Ecotin-like protein 2 of Trypanosoma brucei brucei is a relative of the bacterial protease inhibitor ecotin. The site addressed here consisted mainly of two strands, the loop joining them and a neighbouring loop, with charged residues around the rim.

The target sequence was: MTDRPPTLADFKAPYPEPGPDQTCCIILLEEKPDEEENYRVELIPGRVMEDGLATGTVSGVVREEVIHGWGYSYYVVEMEPLVTTRRSIRSFHRPTRFVPVPTKHFIRYNSQLPVVVYLPHNTELRYRVWTPIDMQKVEPTEPEGLLKIEERAG

The starting design was a helical minibinder of 63 residues: MEESIEEILEEYIRAQRKALKVFKENMRNAEEKGEDEEDKIGILGRFLMELLFILNEFLREIQ

Co-folded model of the target and the binder:
């Protein structure tokens, strides 16, 4: 386990430099058994807003980009501006909360690649790892009277 | 140096598998974006160069 902060220089692909209004976030995923089948990553951009006074909607998209000619993916978050929020004139501490973009965005789990995400300012990125609980067989519905009698071999 | 030849070989094979996982993902991404054959050949070429690097590291370790 290391505390070394990730940088794009750790990866030999030419990821673009963030624009002046962007911040770059990097997620490093732990290697897991059979990870491509057993896990998915949910990217969760959102805003931290004051509770009770911020009435604007949180809206945005996650756009997948590919470094042309290299194949490495990165993600660009685009957020809609808050358009209807009245500024609070009462300067007192209110609790804040994270308000996620409502649409879920899933990506494949591949621990051999960084998850590189570019965010506009005033946007926070969270993520969640998903795993299925189990796989269940679904028995077909049989017409009445055609059910096969199971052979009871010993 | 206490690594056995078997351990060094296992590290080599593991490195190849990791490089392959990256290559497969990169090729899939390129195909999904509709990149042309020149771009895909570039991805393949970089993968082959990574395999050569991995081989050279293995050869250095068994000297």
């Amino acid at each position: 386990m290391t505390d070394r902060p990730p940088t794009l220089a750790d990866f030999k692909a030419p990821y673009p430099e963030p624009g002046p209004d962007q911040t770059c976030c990097i997620i490093l995923l732990e290697e897991k058994p059979d990870e491509e089948e057993n896990y998915r990553v949910e990217l969760i951009p959102g805003r931290v807003m004051e509770d009770g006074l911020a009435t604007g909607t949180v809206s945005g998209v996650v756009r997948e980009e590919v470094i042309h000619g290299w194949g490495y993916s990165y993600y660009v978050v685009e957020m809609e501006p808050l358009v209807t929020t009245r500024r609070s004139i009462r300067s007192f501490h209110r609790p804040t909360r994270f308000v996620p973009v409502p649409t879920k965005h899933f990506i494949r789990y591949n621990s051999q690649l960084p998850v590189v995400v570019y965010l506009p300012h005033n946007t926070e990125l969270r993520y969640r790892v998903w795993t299925p609980i189990d796989m269940q067989k679904v028995e077909p519905t049989e017409p009445e009277g055609l059910l096969k009698i199971e052979e009871r071999a010993g | 140096m206490e690594e056995s030849i078997e351990e060094i070989l296992e590290e080599y094979i593991r490195a190849q598998r990791k490089a392959l996982k990256v290559f497969k993902e990169n090729m899939r991404n390129a195909e999904e974006k509709g990149e042309d054959e020149e771009d895909k050949i570039g991805i393949l070429g970089r993968f082959l160069m990574e395999l050569l690097f991995i081989l050279n590291e293995f050869l250095r370790e068994i000297q």

The binder's first helix lay across target V66, G71, Y72, R108 and L113, while its connecting loop and second helix met target H68, G69 and W70. All structures and outcomes were computed rather than measured, with each change in binding reflecting how a prediction model rated that variant's interface. Each design was built on the current lead and compared with it, beginning with the starting sequence.

The first design, E25F + R28M, ranked far worse. Both swaps sat on the first helix, facing target R108. Methionine removed a repulsion between arginines, but phenylalanine gave up the salt bridge from binder E25 and instead lay against target E36, R108, N110 and L113. Binder N29 also lost its hydrogen bond to R108, suggesting that the target's charge was left short of polar partners.

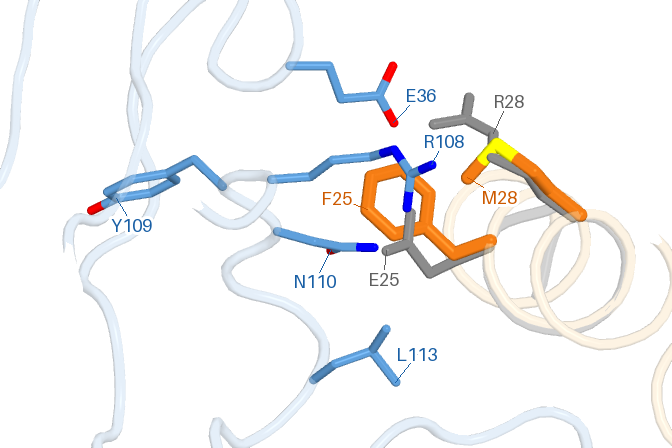
E25F + R28M beside target E36, R108, N110 and L113, with old side chains gray, new ones orange and target residues blue. Dashes in these pictures mark polar contacts in a single prediction; the text counts only contacts that most of the models share.

K21I + I43F scored below the current lead. On the first helix, isoleucine still touched target Q112 but could not replace the lysine's salt bridge to target E35. On the second, phenylalanine added target G69 to the contacts with W70 and G71. That extra packing apparently did not repay the lost polar links, which included those from binder N29 and E32 to target R108.

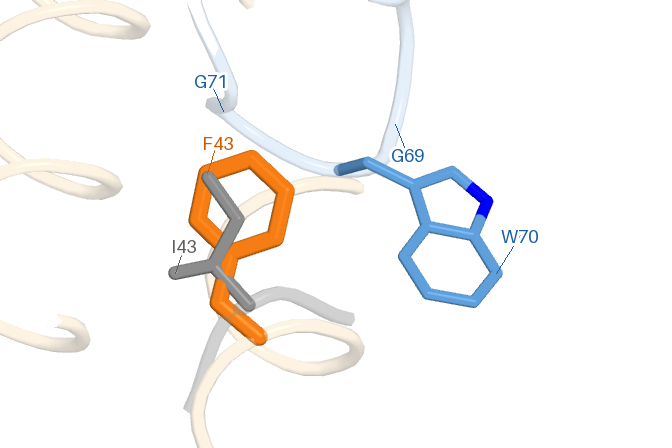
I43F beside target G69, W70 and G71.

With R28D + D39T, predicted binding was reduced. The new aspartate turned a repulsion with target R108 into a salt bridge, but binder E25 lost its own bridge to that arginine, and binder N29 lost hydrogen bonds to target S73 and R108. On the second helix, threonine dropped the hydrogen bond to target H68. A favorable new pair can come at the expense of the network around it.

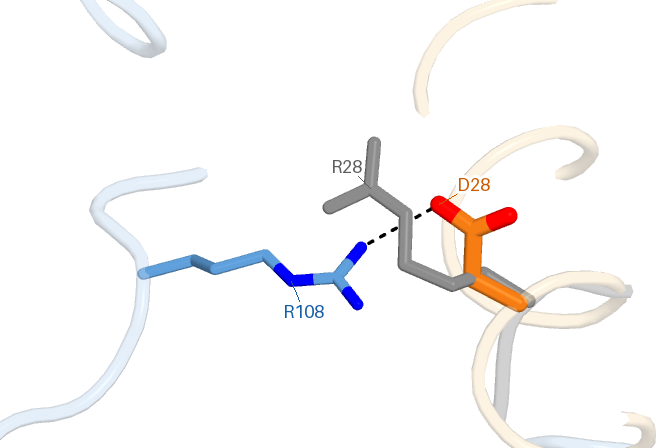
R28D beside target R108.

N26S + R28E + R46I ranked far worse, and the binder could no longer be placed reliably. Binder N26 had rested against target G71 and Y72, while binder R46, on the second helix, had lain along target W70 and bonded to the G69 backbone. Without a trustworthy structure, the loss could not be traced to any one swap.

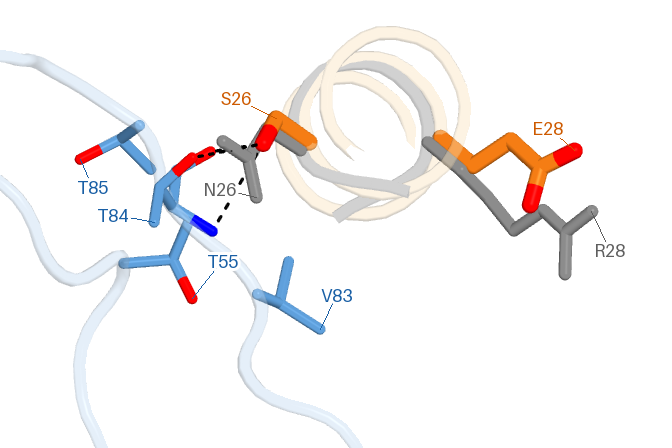
N26S + R28E near target T55, V83, T84 and T85, with the old binder laid onto the new pose.

K21N + N29H + K33R, all on the first helix, scored far below the current lead. Asparagine traded the salt bridge to target E35 for hydrogen bonds to target E36 and N110, and arginine gained a bridge to target E65. Histidine bonded to target E64 but lacked the links that binder N29 had made to target S73 and R108. Binder E25 and E32 also lost their bridges to R108, so disruption around that arginine was a plausible cause.

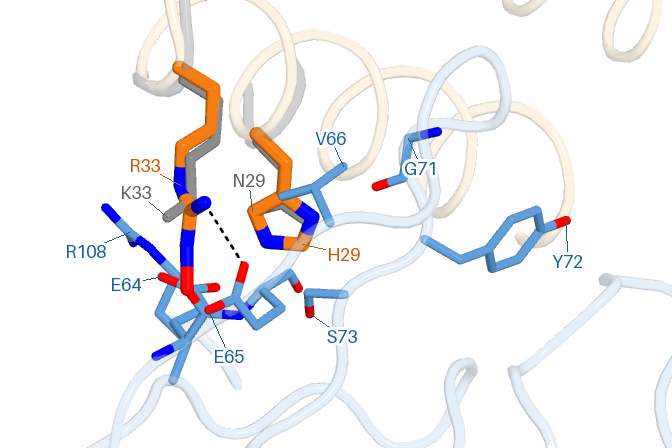
N29H + K33R among target E64, E65, V66, G71, S73 and R108.

K18S + D39T left predicted binding about the same. Serine, on the first helix, exchanged a salt bridge with target E31 for a hydrogen bond to target Q112, and threonine again lost the bond to target H68. Neither original contact seemed essential. The starting design remained the current lead.

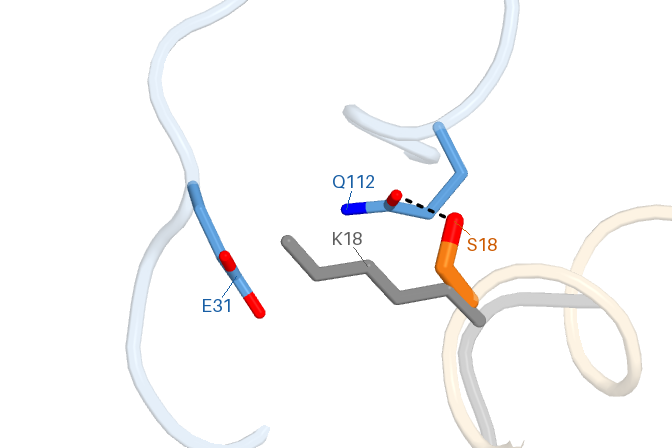
K18S beside target E31 and Q112.

N26W + I43Q ranked far worse and gave no dependable binding arrangement. Binder N26 and I43 had together covered target W70, G71 and Y72. Tryptophan may have been too bulky for that spot, or glutamine too polar to stand in for isoleucine, but the pair did not separate these possibilities.

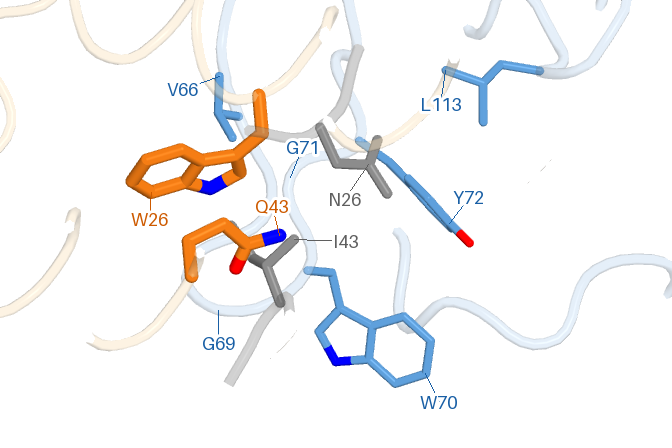
N26W + I43Q near target W70, G71, Y72 and L113.

Predicted binding fell sharply with N26M + R46N. Methionine kept the contacts with target G71 and Y72, although binder V22 lost touch with Y72. Asparagine still met target W70 but no longer bonded to the G69 backbone, and binder E35 lost its bond there too. A looser hold on this target loop may have contributed.

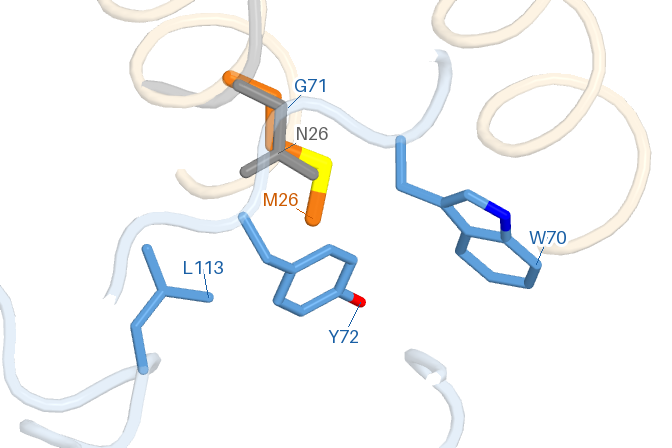
N26M beside target W70, G71, Y72 and L113.

R28W + E35Y scored below the current lead. Tryptophan lay against target R108 without the former repulsion. In the binder's loop, tyrosine replaced hydrogen bonds to target H68 and G69 with one to the backbone of target V66. The links from binder N29 to target S73 and from binder E32 to target R108 also disappeared, perhaps outweighing what the rings added.

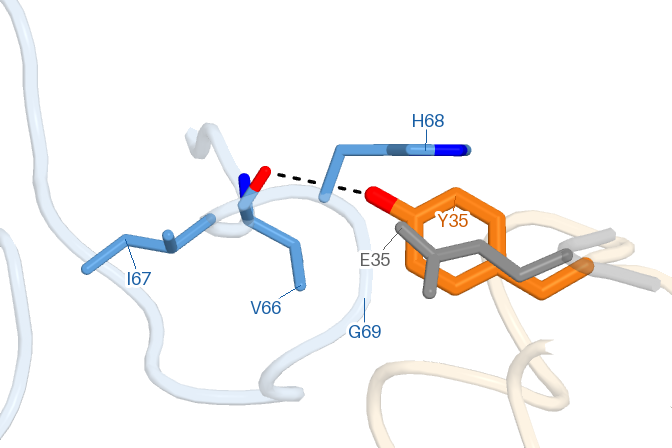
Binder swap E35Y beside target V66, I67, H68 and G69.

R28D + D39S ranked slightly better and became the current lead. Aspartate again took over the salt bridge to target R108 from binder E25, which bonded to target N110, while serine only grazed target H68 and G69. This design differed from R28D + D39T by a single methyl group, yet here binder N29 kept its hydrogen bonds to target S73 and R108. Preserving them may have let the charge reversal pay off.

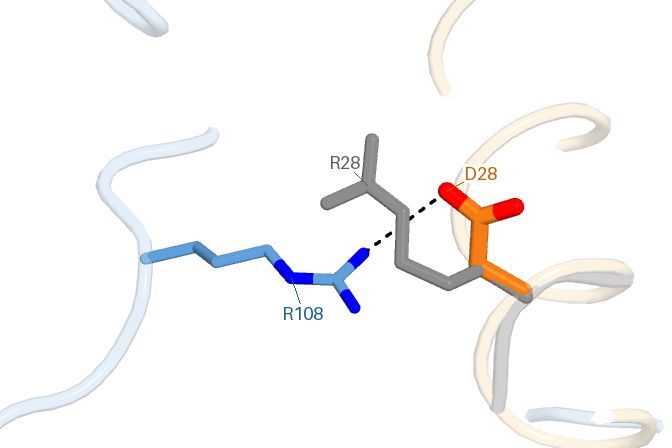
R28D facing target R108.

E32Q + R46Y ranked far worse, with no convincing placement of the binder. Glutamine removed a first-helix charge that had paired with target R108 while sitting close to target E64. Tyrosine put a rigid ring where a flexible arginine had met target W70. There were no reliable contacts to show which change mattered.

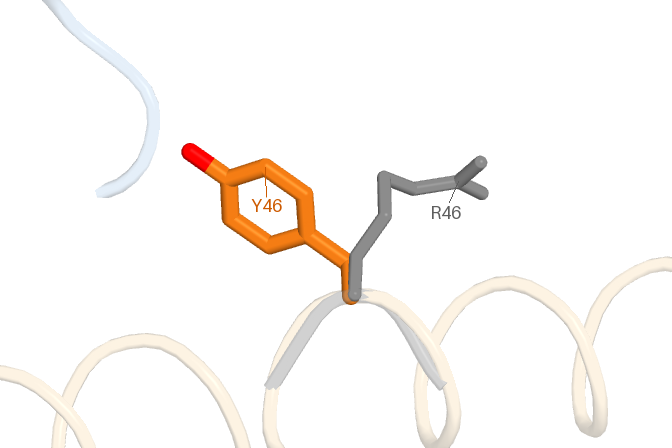
R46Y with the old binder laid onto the new pose and no target residue near enough to draw.

E32R + E35H improved predicted binding, and both swaps were carried forward. Arginine turned the repulsion with target E64 into a salt bridge, at the price of sitting near the like charge of target R108. Histidine gave up the glutamate's hydrogen bonds and nestled against target V66 and H68. Binder K33 also gained a bridge to E64, so a better charge match at this acidic edge was a reasonable explanation, though neither swap was tested alone.

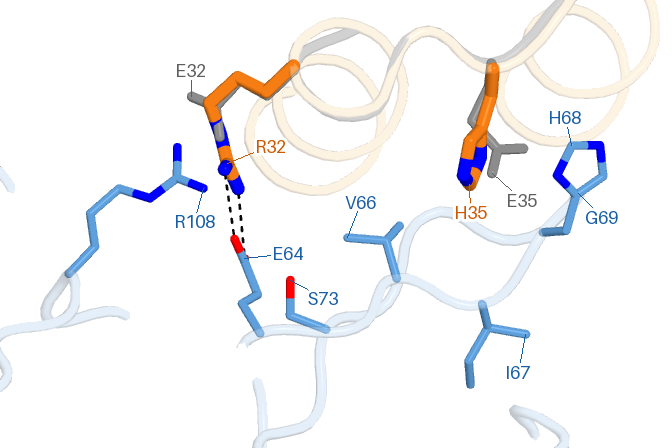
E32R + E35H among target E64, V66, H68, S73 and R108.

R46H + F53E + N56E, all on the second helix, scored above the current lead and replaced it. Histidine stayed against target W70 and restored a hydrogen bond to the G69 backbone that the arginine had by then lost. Binder F53 had made no lasting contact, whereas E53 formed a salt bridge with target K12. Position 56 stayed clear of the target. Binder D36 and E38 also engaged target H68, and binder I43 made a backbone hydrogen bond with target G69. The gain could have come from the closer fit to this loop, the new charge pair, or both.

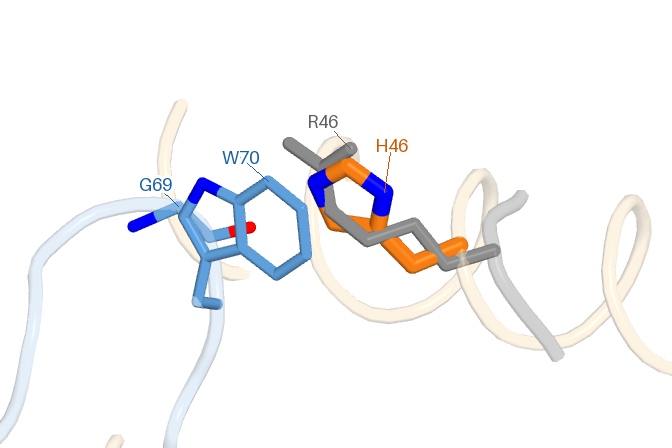
R46H beside target G69 and W70.

K21Q + N26M + K33H reduced predicted binding. Binder K21 had formed salt bridges with target E35 and E36, while the neutral glutamine found no stable partner. Methionine reached target L113 but lost the asparagine's bond to the target W70 backbone, and binder V22 again parted from target Y72. Histidine stayed on target E64 and V66, making the other two swaps the likelier suspects.

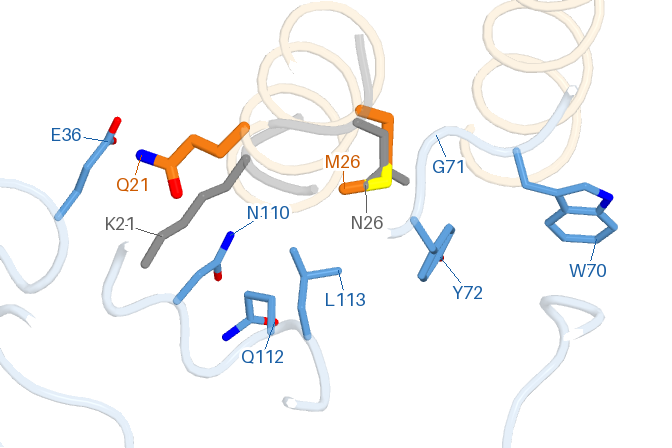
K21Q + N26M near target E36, W70, Y72, N110 and L113.

K18Y + N26F scored far below the current lead, and the binder's position became uncertain. Tyrosine removed the charge that had paired with target E31, and phenylalanine replaced a small residue fitted against target W70, G71 and Y72. The resemblance to the N26W design suggested too little room for a ring, although both designs carried another swap.

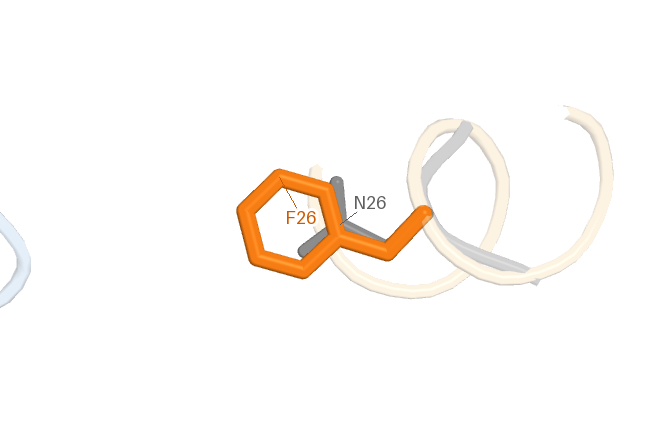
N26F with the old binder laid onto the new pose and no target residue within drawing range.

N26A + G45A ranked about level with the current lead and was not kept. Alanine at 26 still touched target G71 and Y72 without the hydrogen bond to the W70 backbone, and binder position 45, on the second helix, stayed out of the interface. Compact size thus seemed more important at 26 than that bond. It was no guarantee, as the earlier design combining N26S with other swaps had shown.

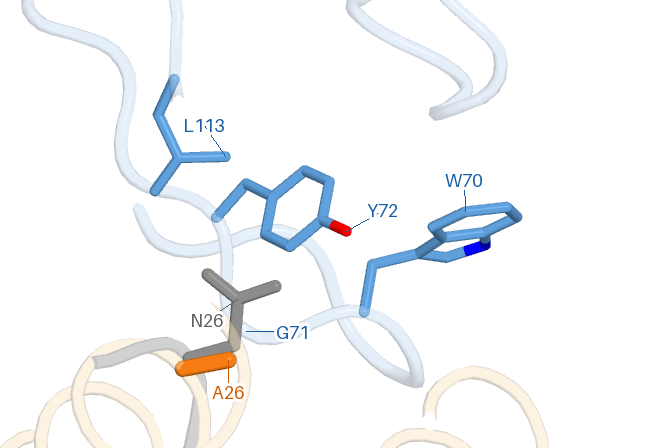
N26A beside target W70, G71, Y72 and L113.

Predicted binding was essentially unchanged by K18G + G45A, so the current lead stayed. Glycine lost the salt bridge to target E31 and only brushed target Q112, which binder K21 now contacted. Alanine again had no regular partner. As with K18S, the lysine at 18 appeared dispensable.

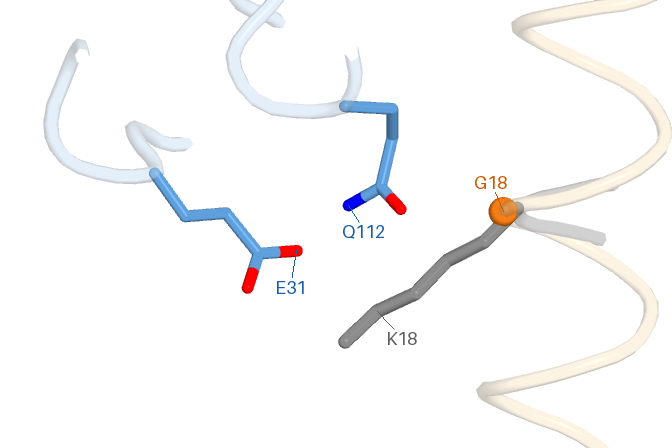
K18G beside target E31 and Q112.

D28Y + H35Q scored on a par with the current lead and was not adopted. Tyrosine replaced the salt bridge to target R108 with packing against it. Glutamine kept contact with target H68 and exchanged packing on target V66 for a hydrogen bond to its backbone. Either both positions tolerated these alternatives, or their effects cancelled.

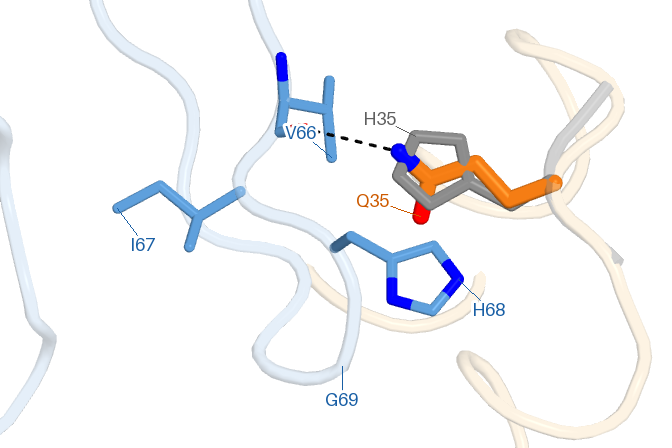
H35Q beside target V66, I67, H68 and G69.

The best design overall carried R28D + E32R + E35H + D39S + R46H + F53E + N56E. It ranked far better than the start, and its interface was predicted with confidence.

Its sequence was: MEESIEEILEEYIRAQRKALKVFKENMDNAERKGHDEESKIGILGHFLMELLEILEEFLREIQ

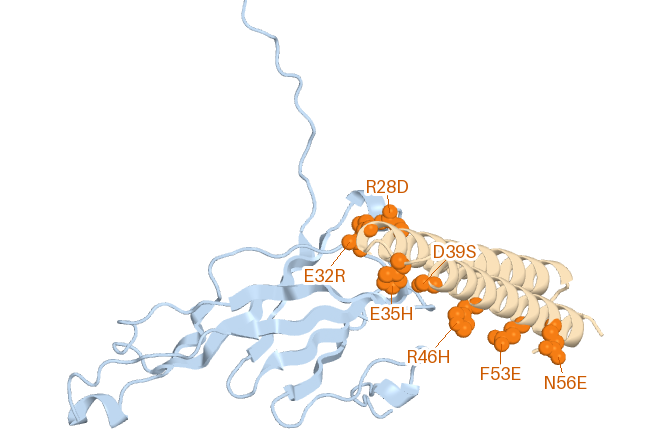
The whole final complex, with the target pale blue, the binder pale orange and side chains that differ from the start as orange spheres.

The predictions favored a binder with a closely fitted centre. Binder V22 and I43 supplied nonpolar side chains against target Y72, L113 and W70, and position 26 suited a compact residue such as asparagine or alanine. Binder N29 tied target G71, S73 and R108 together with hydrogen bonds, beside an acidic E25 that paired with R108. Along the target's H68 to W70 loop, the preferred combination had histidine at binder 35, serine at 39 and, at 46, a histidine that both touched W70 and bonded to the G69 backbone.

Around the rim, the predictions favored complementary charges: binder K21 toward target E35 and E36, binder D28 toward target R108, binder R32 and K33 toward target E64, and binder E50 and E53 toward target K12. Binder position 18 was forgiving, and 28 and 35 allowed some variety. The changes to avoid were aromatic residues or methionine at 26, isoleucine, asparagine or tyrosine at 46, loss of the positive charge at 21, and swaps that broke the hydrogen bonds of binder N29. Because every design combined swaps, these preferences were inferred from recurring patterns in the predictions.